A leucine set between a glutamate and a lysine, on a loop near the target's N terminus, formed the hydrophobic centre of the site. The target was a KTSC domain-containing protein from the Rhizobium/Agrobacterium group, and the binder was an antibody Fv. All structures and outcomes described here were predicted by a model and remain unverified.

Target sequence: MVASDAGENRRLELKPLKSTLIEAIAYDRDSRRLTVYFMDGHVGQFLHVPEGVVLGLELAASPGSFYVSEIRDKYERA

Starting heavy and light chains: VH: EVQLVESGGGLVQPGGSLRLSCAASGFSFSRYGMNWVRQAPGKGLEWVSYISADGSTIYYADSVKGRFTISRDNAKNSLYLQMNSLRAEDTAVYYCARDLYPAWYYDGPSALWYWGQGTLVTVSS VL: DIVMTQSPLSLPVTPGEPASISCRSSQSLLDSNGNNNLDWYLQKPGQSPQLLIYLASNRASGVPDRFSGSGSGTDFTLKISRVEAEDVGVYYCMQTLNLPTFGQGTRLEIK

Folding the sequences together gives this model.
Amino acid sequence: MVASDAGENRRLELKPLKSTLIEAIAYDRDSRRLTVYFMDGHVGQFLHVPEGVVLGLELAASPGSFYVSEIRDKYERA
Amino acid sequence: EVQLVESGGGLVQPGGSLRLSCAASGFSFSRYGMNWVRQAPGKGLEWVSYISADGSTIYYADSVKGRFTISRDNAKNSLYLQMNSLRAEDTAVYYCARDLYPAWYYDGPSALWYWGQGTLVTVSS
Amino acid sequence: DIVMTQSPLSLPVTPGEPASISCRSSQSLLDSNGNNNLDWYLQKPGQSPQLLIYLASNRASGVPDRFSGSGSGTDFTLKISRVEAEDVGVYYCMQTLNLPTFGQGTRLEIK
């Protein structure tokens, strides 16, 4: 809303994480698509990710470790 | 890990000038807006200034407008605050702070996620 | 400028009990995207501030789940479900709808 707003609604969708691997995530509950924005600039998209798994990632003490163990090789990539 | 380290604080007389620096590491500095926030001894937090990731948008609190200049050098991962015409009420610990969101997502002031440890500026005769 | 008013300014709490801090803005912080532009910070003794809650209700990564934020428009609340000794410090709200401004702070201390 302020003069500096460049991306409408993106603040609602993007969830920054405290991690050396993952910069942020975005999750679409309707399509169950998880987007992972990595610290090196890569973007990964994962299909059919249950909301409970995404919540686990958000709450994890180490989001990077959670991603490696619970997400990276367990869901179809887009 | 993300680190922000302020330097350049010290004792200066009223009317004097001082330049603060903030060295950033552990993240892509050029993708984030940056802020200065100050805290007078025993007092609360006061936002001072903002500069966007590419340096194109700058805001100041009314209390410092015309006397302070924020700048950044993205090649050096550094943020600066040039403080001129200093007054006793400018005495404070000065923090640099990084915006929560990267500029590709939201290019403007946002929550302040990472903070430096601060540098003390004392303006006194 | 948008004025942010916190209450109480001093909050003594017995460990294990809940705590609640109020922040009121002089104008609505709700933007056209449906976001409430209100954040909460904790400054522990001798430390830099740390982000707790952003956009009224989102807990920052790494913040314990005993912290929660709520509210909309002009009235916002930070709640701590069970105060621990490490929660001592000064709590600030800040708005970013316009040029950022902080509340005056709430000092939380153990009775």

Residues were numbered sequentially along each chain. Each candidate was made from the best design so far, termed the baseline.

## Light position 33

Light N33D replaced a CDR-L1 asparagine that lay against target N9. Set against the baseline, the candidate was indistinguishable in predicted binding and was not kept. The pose shifted, forming salt bridges from light D33 to target R10 and from light D31 to target R11, without evident net benefit.

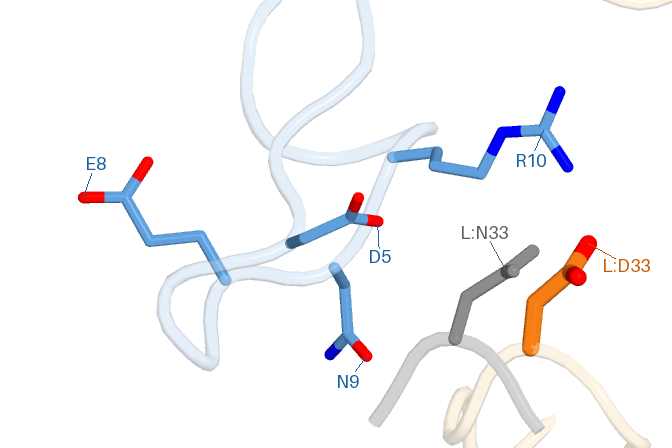
Light N33D near target D5, E8, N9 and R10, with the old side chain gray, the new one orange and target residues blue. Only one of the repeated predictions is pictured each time, with dashes for its possible hydrogen bonds; the discussion ignores those that don't recur across predictions.

## Heavy position 102

Heavy P102V replaced a CDR-H3 proline resting on target L14, the central leucine. Predicted binding trailed the baseline by far, and no reliable pose emerged. Since valine is also hydrophobic, the proline probably mattered for restraining the loop's backbone.

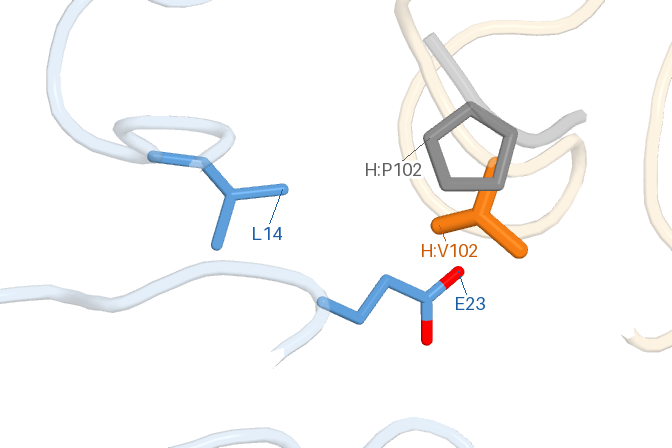
Heavy P102V near target L14 and E23.

## CDR-H2, CDR-H3 and CDR-L1

Heavy Y59I/Y101H/D107S accompanied light N33V. Heavy Y101 had covered target L14 and P16, light N33 had met target N9, and the others had no stable contact. The candidate was predicted to underperform the baseline badly and could not be placed with confidence. A smaller, more polar ring at heavy 101 was one plausible cause.

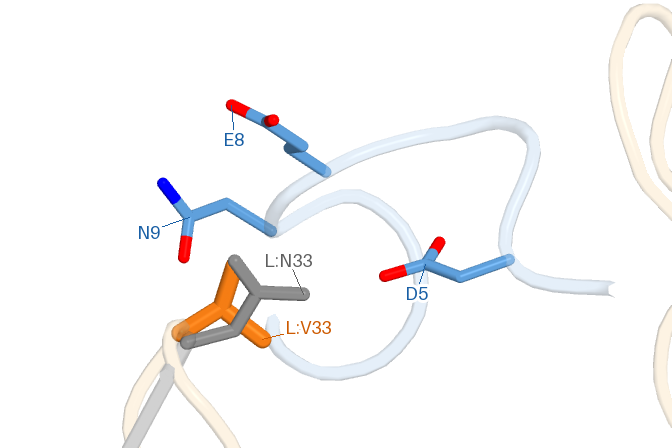
Light N33V, laid onto the earlier pose, near target D5, E8 and N9.

## The CDR-H3 aromatic run

Heavy W104M/Y105T/Y106K was combined with light D31Y. Heavy W104 had contacted target R10, L14 and Y37, heavy Y105 target R10 and L14, and heavy Y106 target D5; light D31 had grazed target M1. Against the baseline, computed binding was far inferior, with no dependable pose. Removing the rings together probably stripped much of the cover from target L14 and its surroundings.

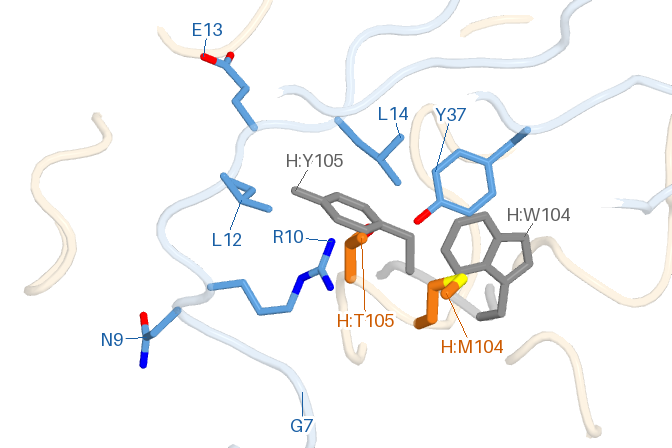
Heavy W104M/Y105T near target R10, L14 and Y37.

## Light position 55

Light L55Y changed a CDR-L2 leucine with no lasting target contact. Predicted binding resembled that of the baseline, which stood. Although the pose moved, the tyrosine found no steady partner either.

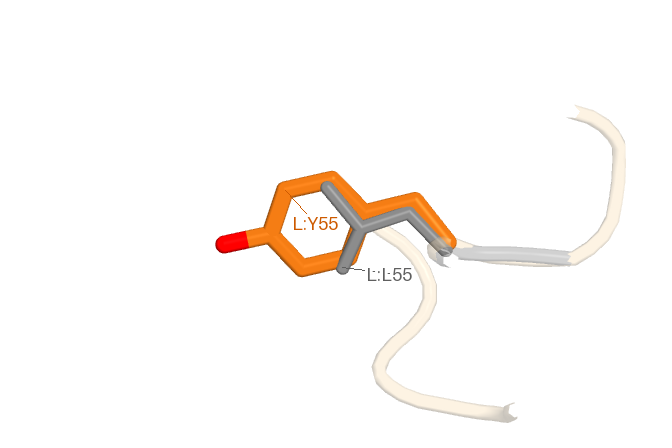
Light L55Y, with the old binder laid onto the new pose and no target residue close enough to draw.

## An amide at light position 35

Light N35Q lengthened a CDR-L1 side chain that had not engaged the target. The candidate performed like the baseline in the model and was set aside. In a shifted pose, the glutamine hydrogen-bonded to target E13, perhaps gaining little over the same groups' bonds to water.

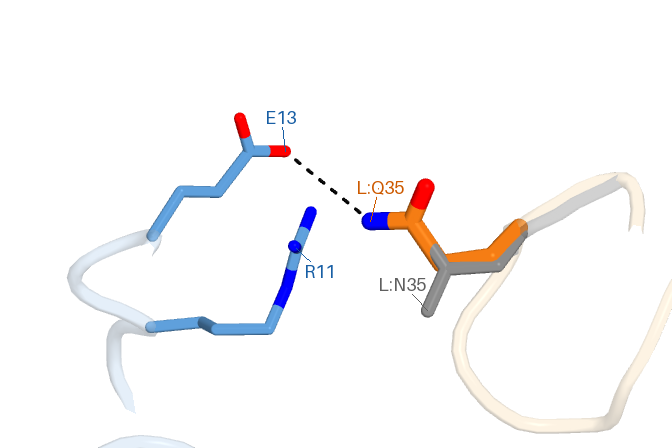
Light N35Q near target R11 and E13, with the old binder laid onto the new pose.

## CDR-H3 and CDR-L3

Heavy L100R/Y106H/D107A was paired with light T96R. Heavy L100 had rested on target P16 and heavy Y106 on target D5, while the others lacked steady partners. Compared with the baseline, predicted binding was much inferior, and the pose was uncertain. Arginine may have suited the nonpolar proline poorly, particularly with target K15 and K18 nearby, but it was not tested alone.

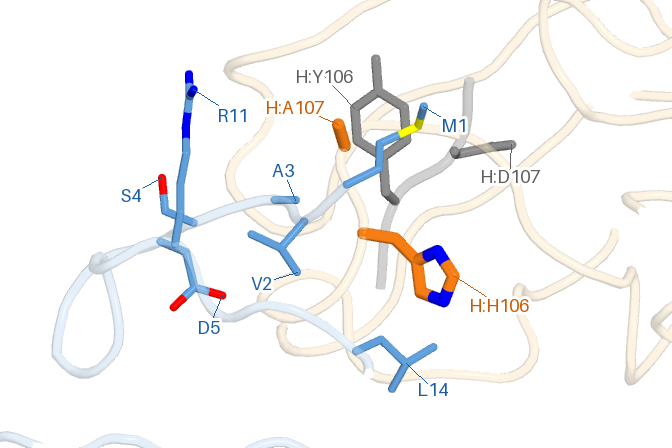
Heavy Y106H/D107A near target residues including A3, S4, D5 and R11.

## Heavy 106 and the light loops

Heavy Y106M came with light S32M/N58F/S61E. Heavy Y106 had touched target D5, light S32 nothing consistently, and light N58 only the edge of target K15. Light S61 had fitted against target L17 and K18, hydrogen-bonding to the latter's backbone. Modelled binding fell far behind the baseline, leaving no credible pose. Glutamate may have been too large for the serine's niche, although the other mutations could also have contributed.

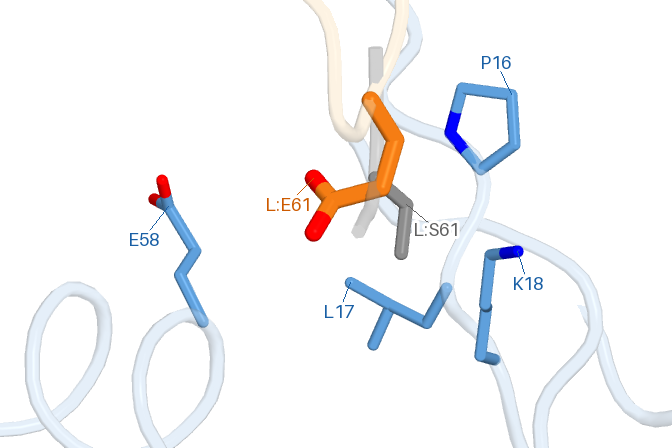
Light S61E near target P16, L17, K18 and E58.

## A ring at light position 35

Light N35Y placed a tyrosine where asparagine had made no steady contact. The candidate was predicted to outperform the baseline and replaced it. The tyrosine lay along target R10, R11 and L12 and hydrogen-bonded to the R11 backbone. Light L55 and N58 also reached target L12, and light D31 paired with target R11. The ring's broad face probably supplied packing that neither amide could.

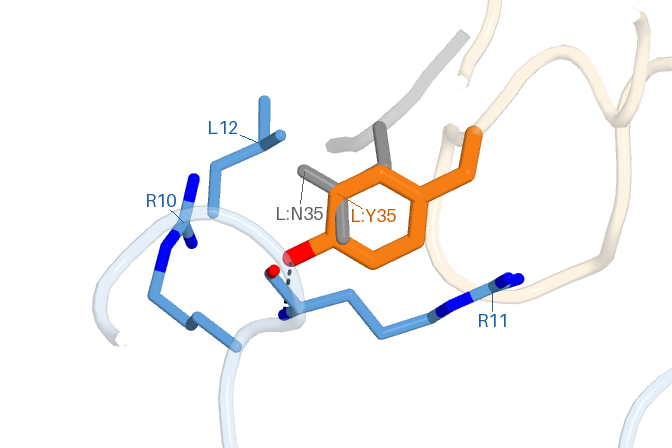
Light N35Y near target R10, R11 and L12.

## Heavy position 28

Heavy S28R replaced a CDR-H1 serine with no regular partner. Set against the baseline, the candidate was superior in predicted binding and was carried forward. The arginine hydrogen-bonded to the backbone of target D40, its length apparently bridging a gap that serine could not.

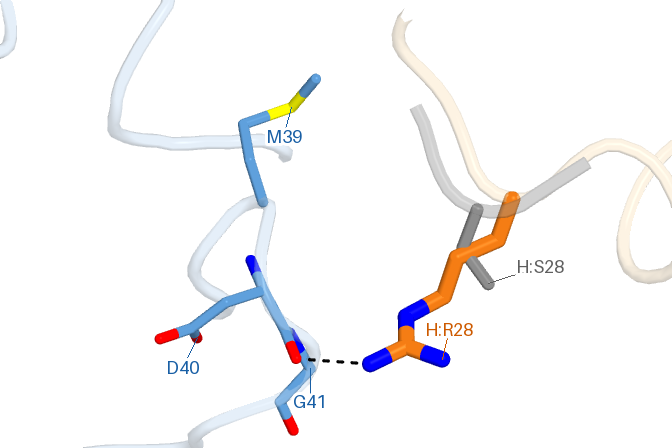
Heavy S28R near target M39, D40 and G41.

## Light position 58

Light N58K altered a CDR-L2 residue that now lay on target L12. Computed binding resembled that of the baseline, so the mutation was not adopted. The lysine formed a salt bridge with target E13. As the pose shifted, the light R59 backbone bonded to target K15 and heavy Y106 met target M1, but heavy Y101 lost target R11 and heavy Y105 its bond to target R10. Gains and losses seemingly cancelled.

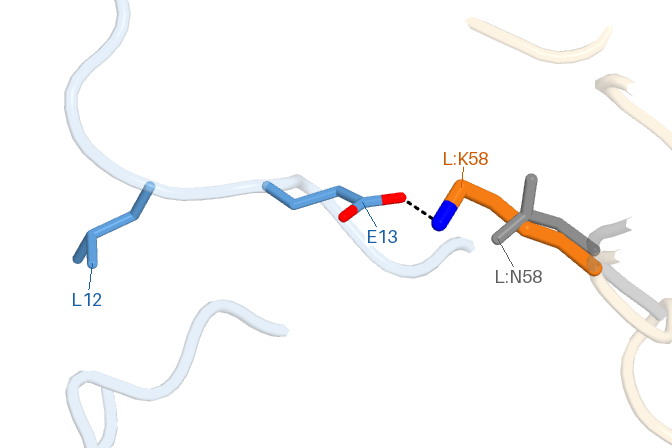
Light N58K near target L12 and E13.

## Heavy 28 and 101, light 35 and 99

Heavy R28S/Y101F was joined by light Y35N/L99P. Heavy R28 had bonded to target D40, heavy Y101 had met target P16 and bonded to the R11 backbone, and light Y35 had spanned target N9, R11 and L12. Light L99 had been unengaged. The candidate greatly underperformed the baseline in the prediction. The pose moved, both reverted residues lost their contacts, and heavy F101 lay on target L14 and P16 without the hydrogen bond. Undoing the earlier gains probably contributed, so the phenylalanine could not be judged separately.

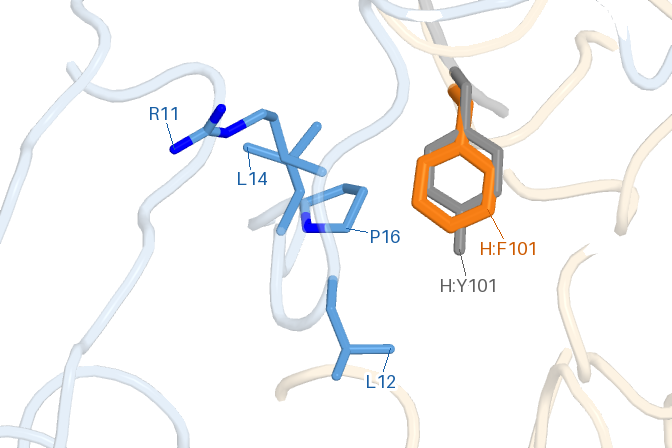
Heavy Y101F near target R11, L12, L14 and P16.

## Heavy 100, 101 and 105, light 98

Heavy L100V/Y101P/Y105H accompanied light N98G, which lay at a position without stable contact. Heavy L100 and Y101 had shared target P16, Y101 also holding target R11, while heavy Y105 had bonded to the target backbone at R10, E13 and L14. Against the baseline, predicted binding was far inferior, and no trustworthy pose remained. Smaller side chains probably sacrificed packing and hydrogen bonds together, and the new proline may have distorted the loop.

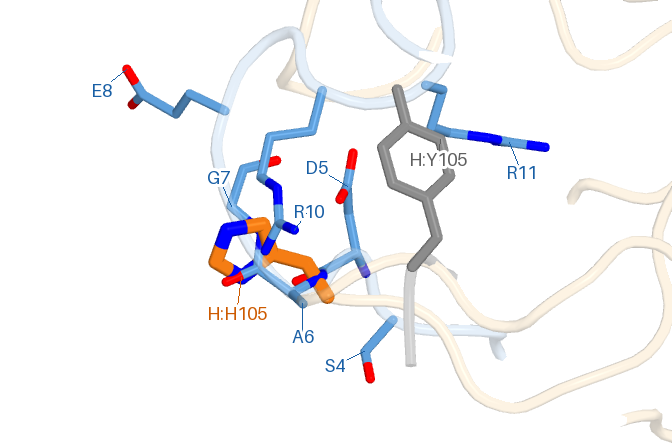
Heavy Y105H, laid onto the earlier pose, near target residues including E8, R10 and R11.

## Heavy 113 and the light loops

Heavy W113F was combined with light N33D/N58K/R59Q. Heavy W113 had lain on target L17 and K18, light N33 had brushed target E8 and N9, light N58 had met target L12, and light R59 had no steady partner. Predicted binding surpassed that of the baseline, and all these mutations were kept.

In a shifted pose, heavy F113 covered target P16, L17 and K18, its backbone bonding to K18. Light K58 and Y35 both engaged target E13, the light Q59 backbone bonded to target K15, and light D33 merely skimmed target V2. Heavy Y101 exchanged target R11 for L14. Light N33D and N58K had each been neutral on earlier baselines, so the smaller ring or the removal of a positive charge near target K15 may have helped, but neither was isolated.

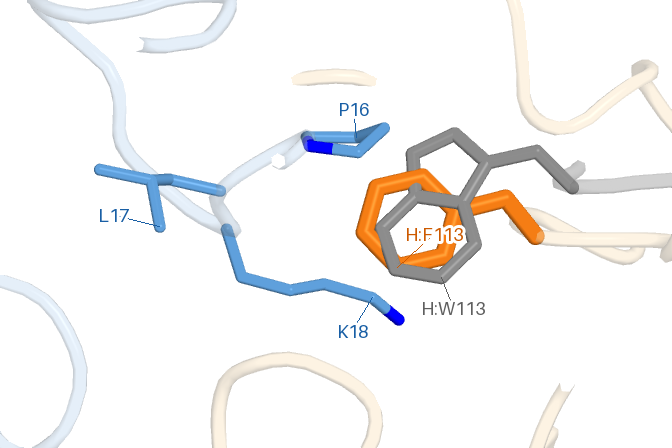
Heavy W113F near target P16, L17 and K18.

## The interface margins

Heavy G26E came with light D33F/N37D/Y54W. Light N37 had rested on target M1, while heavy G26 had grazed target M39, light D33 target V2, and the framework residue light Y54 target L14 to P16. Against the baseline, modelled binding was far inferior. Yet light F33 packed against target A3, light W54 against target K15 and P16, and light D37 bonded to the target M1 backbone, with heavy E26 still peripheral. These contacts did not explain the loss.

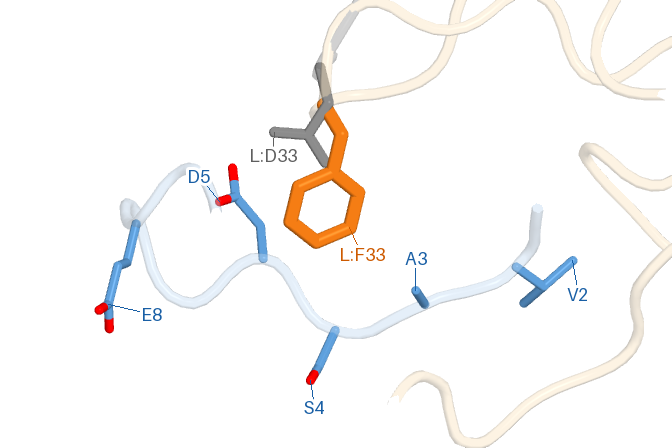
Light D33F near target V2, A3, S4, D5 and E8.

## Heavy position 107

Heavy D107S removed a CDR-H3 charge that had no steady partner. Set against the baseline, predicted binding was indistinguishable, and the mutation was dropped. Serine was equally unengaged, suggesting that it had not caused the earlier loss alongside heavy Y59I/Y101H and light N33V.

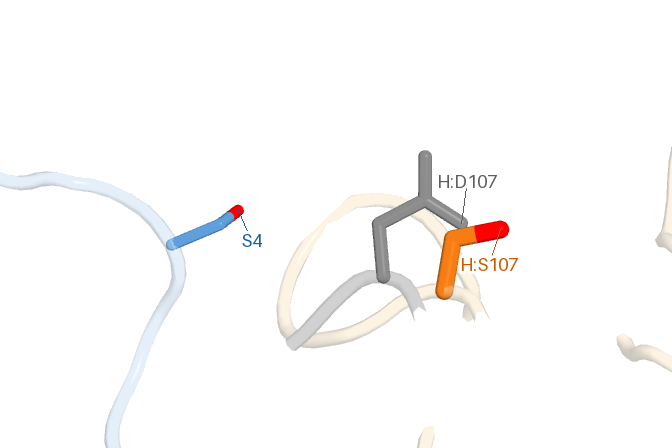
Heavy D107S near target S4.

## Heavy 100, 102 and 104, light 31

Heavy L100N/P102T/W104D was paired with light D31V. Heavy L100 had touched target P16, heavy P102 target L14, and heavy W104 target L14 and Y37; light D31 had bonded to the target M1 backbone. Expected binding trailed the baseline widely, without a reliable pose. Polar groups probably suited this hydrophobic patch poorly, although losing the proline might have sufficed.

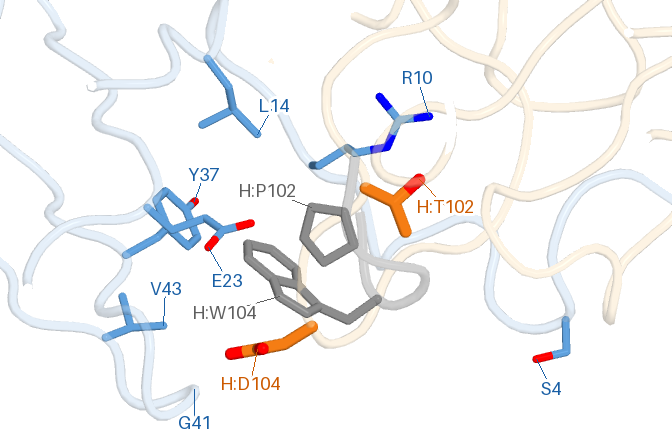
Heavy P102T/W104D near target residues including L14, E23 and Y37.

## Heavy 100, 101 and 113, light 58

Heavy L100Y/Y101I/F113Q accompanied light K58G. The heavy residues had converged on target P16, with Y101 also covering target L14 and F113 target L17 and K18. Light K58 had paired with target E13. The candidate was predicted to underperform the baseline severely, and its placement was unresolved. Reshaping the pocket around target P16 while deleting the salt bridge was the likely cause.

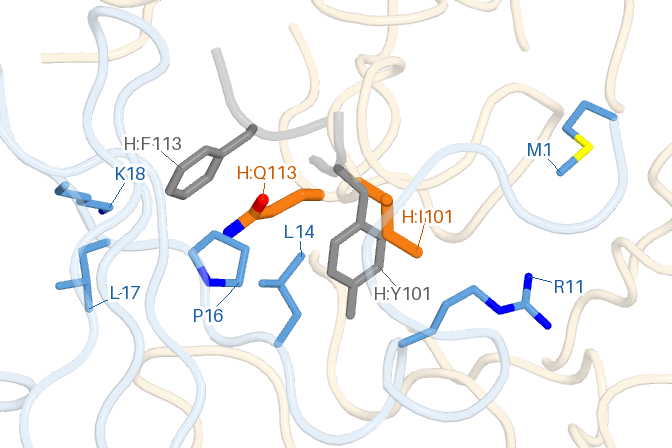
Heavy Y101I/F113Q near target L14, P16, L17 and K18.

## What the target favored

The best design carried heavy S28R/W113F and light N33D/N35Y/N58K/R59Q. It was predicted to bind far better than the start, with a confidently modelled interface.

Final heavy and light chains: VH: EVQLVESGGGLVQPGGSLRLSCAASGFRFSRYGMNWVRQAPGKGLEWVSYISADGSTIYYADSVKGRFTISRDNAKNSLYLQMNSLRAEDTAVYYCARDLYPAWYYDGPSALFYWGQGTLVTVSS VL: DIVMTQSPLSLPVTPGEPASISCRSSQSLLDSDGYNNLDWYLQKPGQSPQLLIYLASKQASGVPDRFSGSGSGTDFTLKISRVEAEDVGVYYCMQTLNLPTFGQGTRLEIK

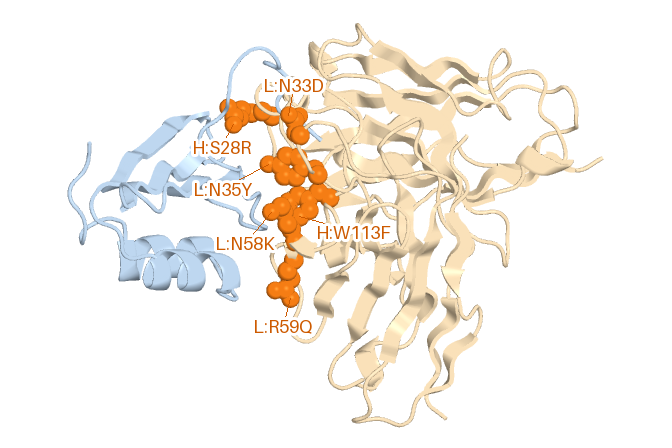
The final complex, with the target pale blue, the binder pale orange and side chains differing from the start as orange spheres.

The predictions favored a hydrophobic, largely aromatic CDR-H3 around target L14 and P16: heavy L100, Y101, P102, W104 and Y105, with W104 also reaching target Y37. Heavy Y106 covered the target's N terminus, while heavy F113, heavy Y114 and the small light S61 met target K18. Around this core, the model preferred tyrosine to an amide at light 35 and arginine to serine at heavy 28. In the final pose, heavy R28 and Y32 engaged target E23, and light Y35 and K58 engaged target E13.

The predictions argued against replacing heavy P102 and against stripping rings from the core or making it polar, although only the proline was tested alone. They also gave little reason to count on an added contact: new polar bonds from light 33, 35 or 58 brought no clear gain by themselves, and a candidate with bulkier residues at the margins fared far worse despite its extra packing.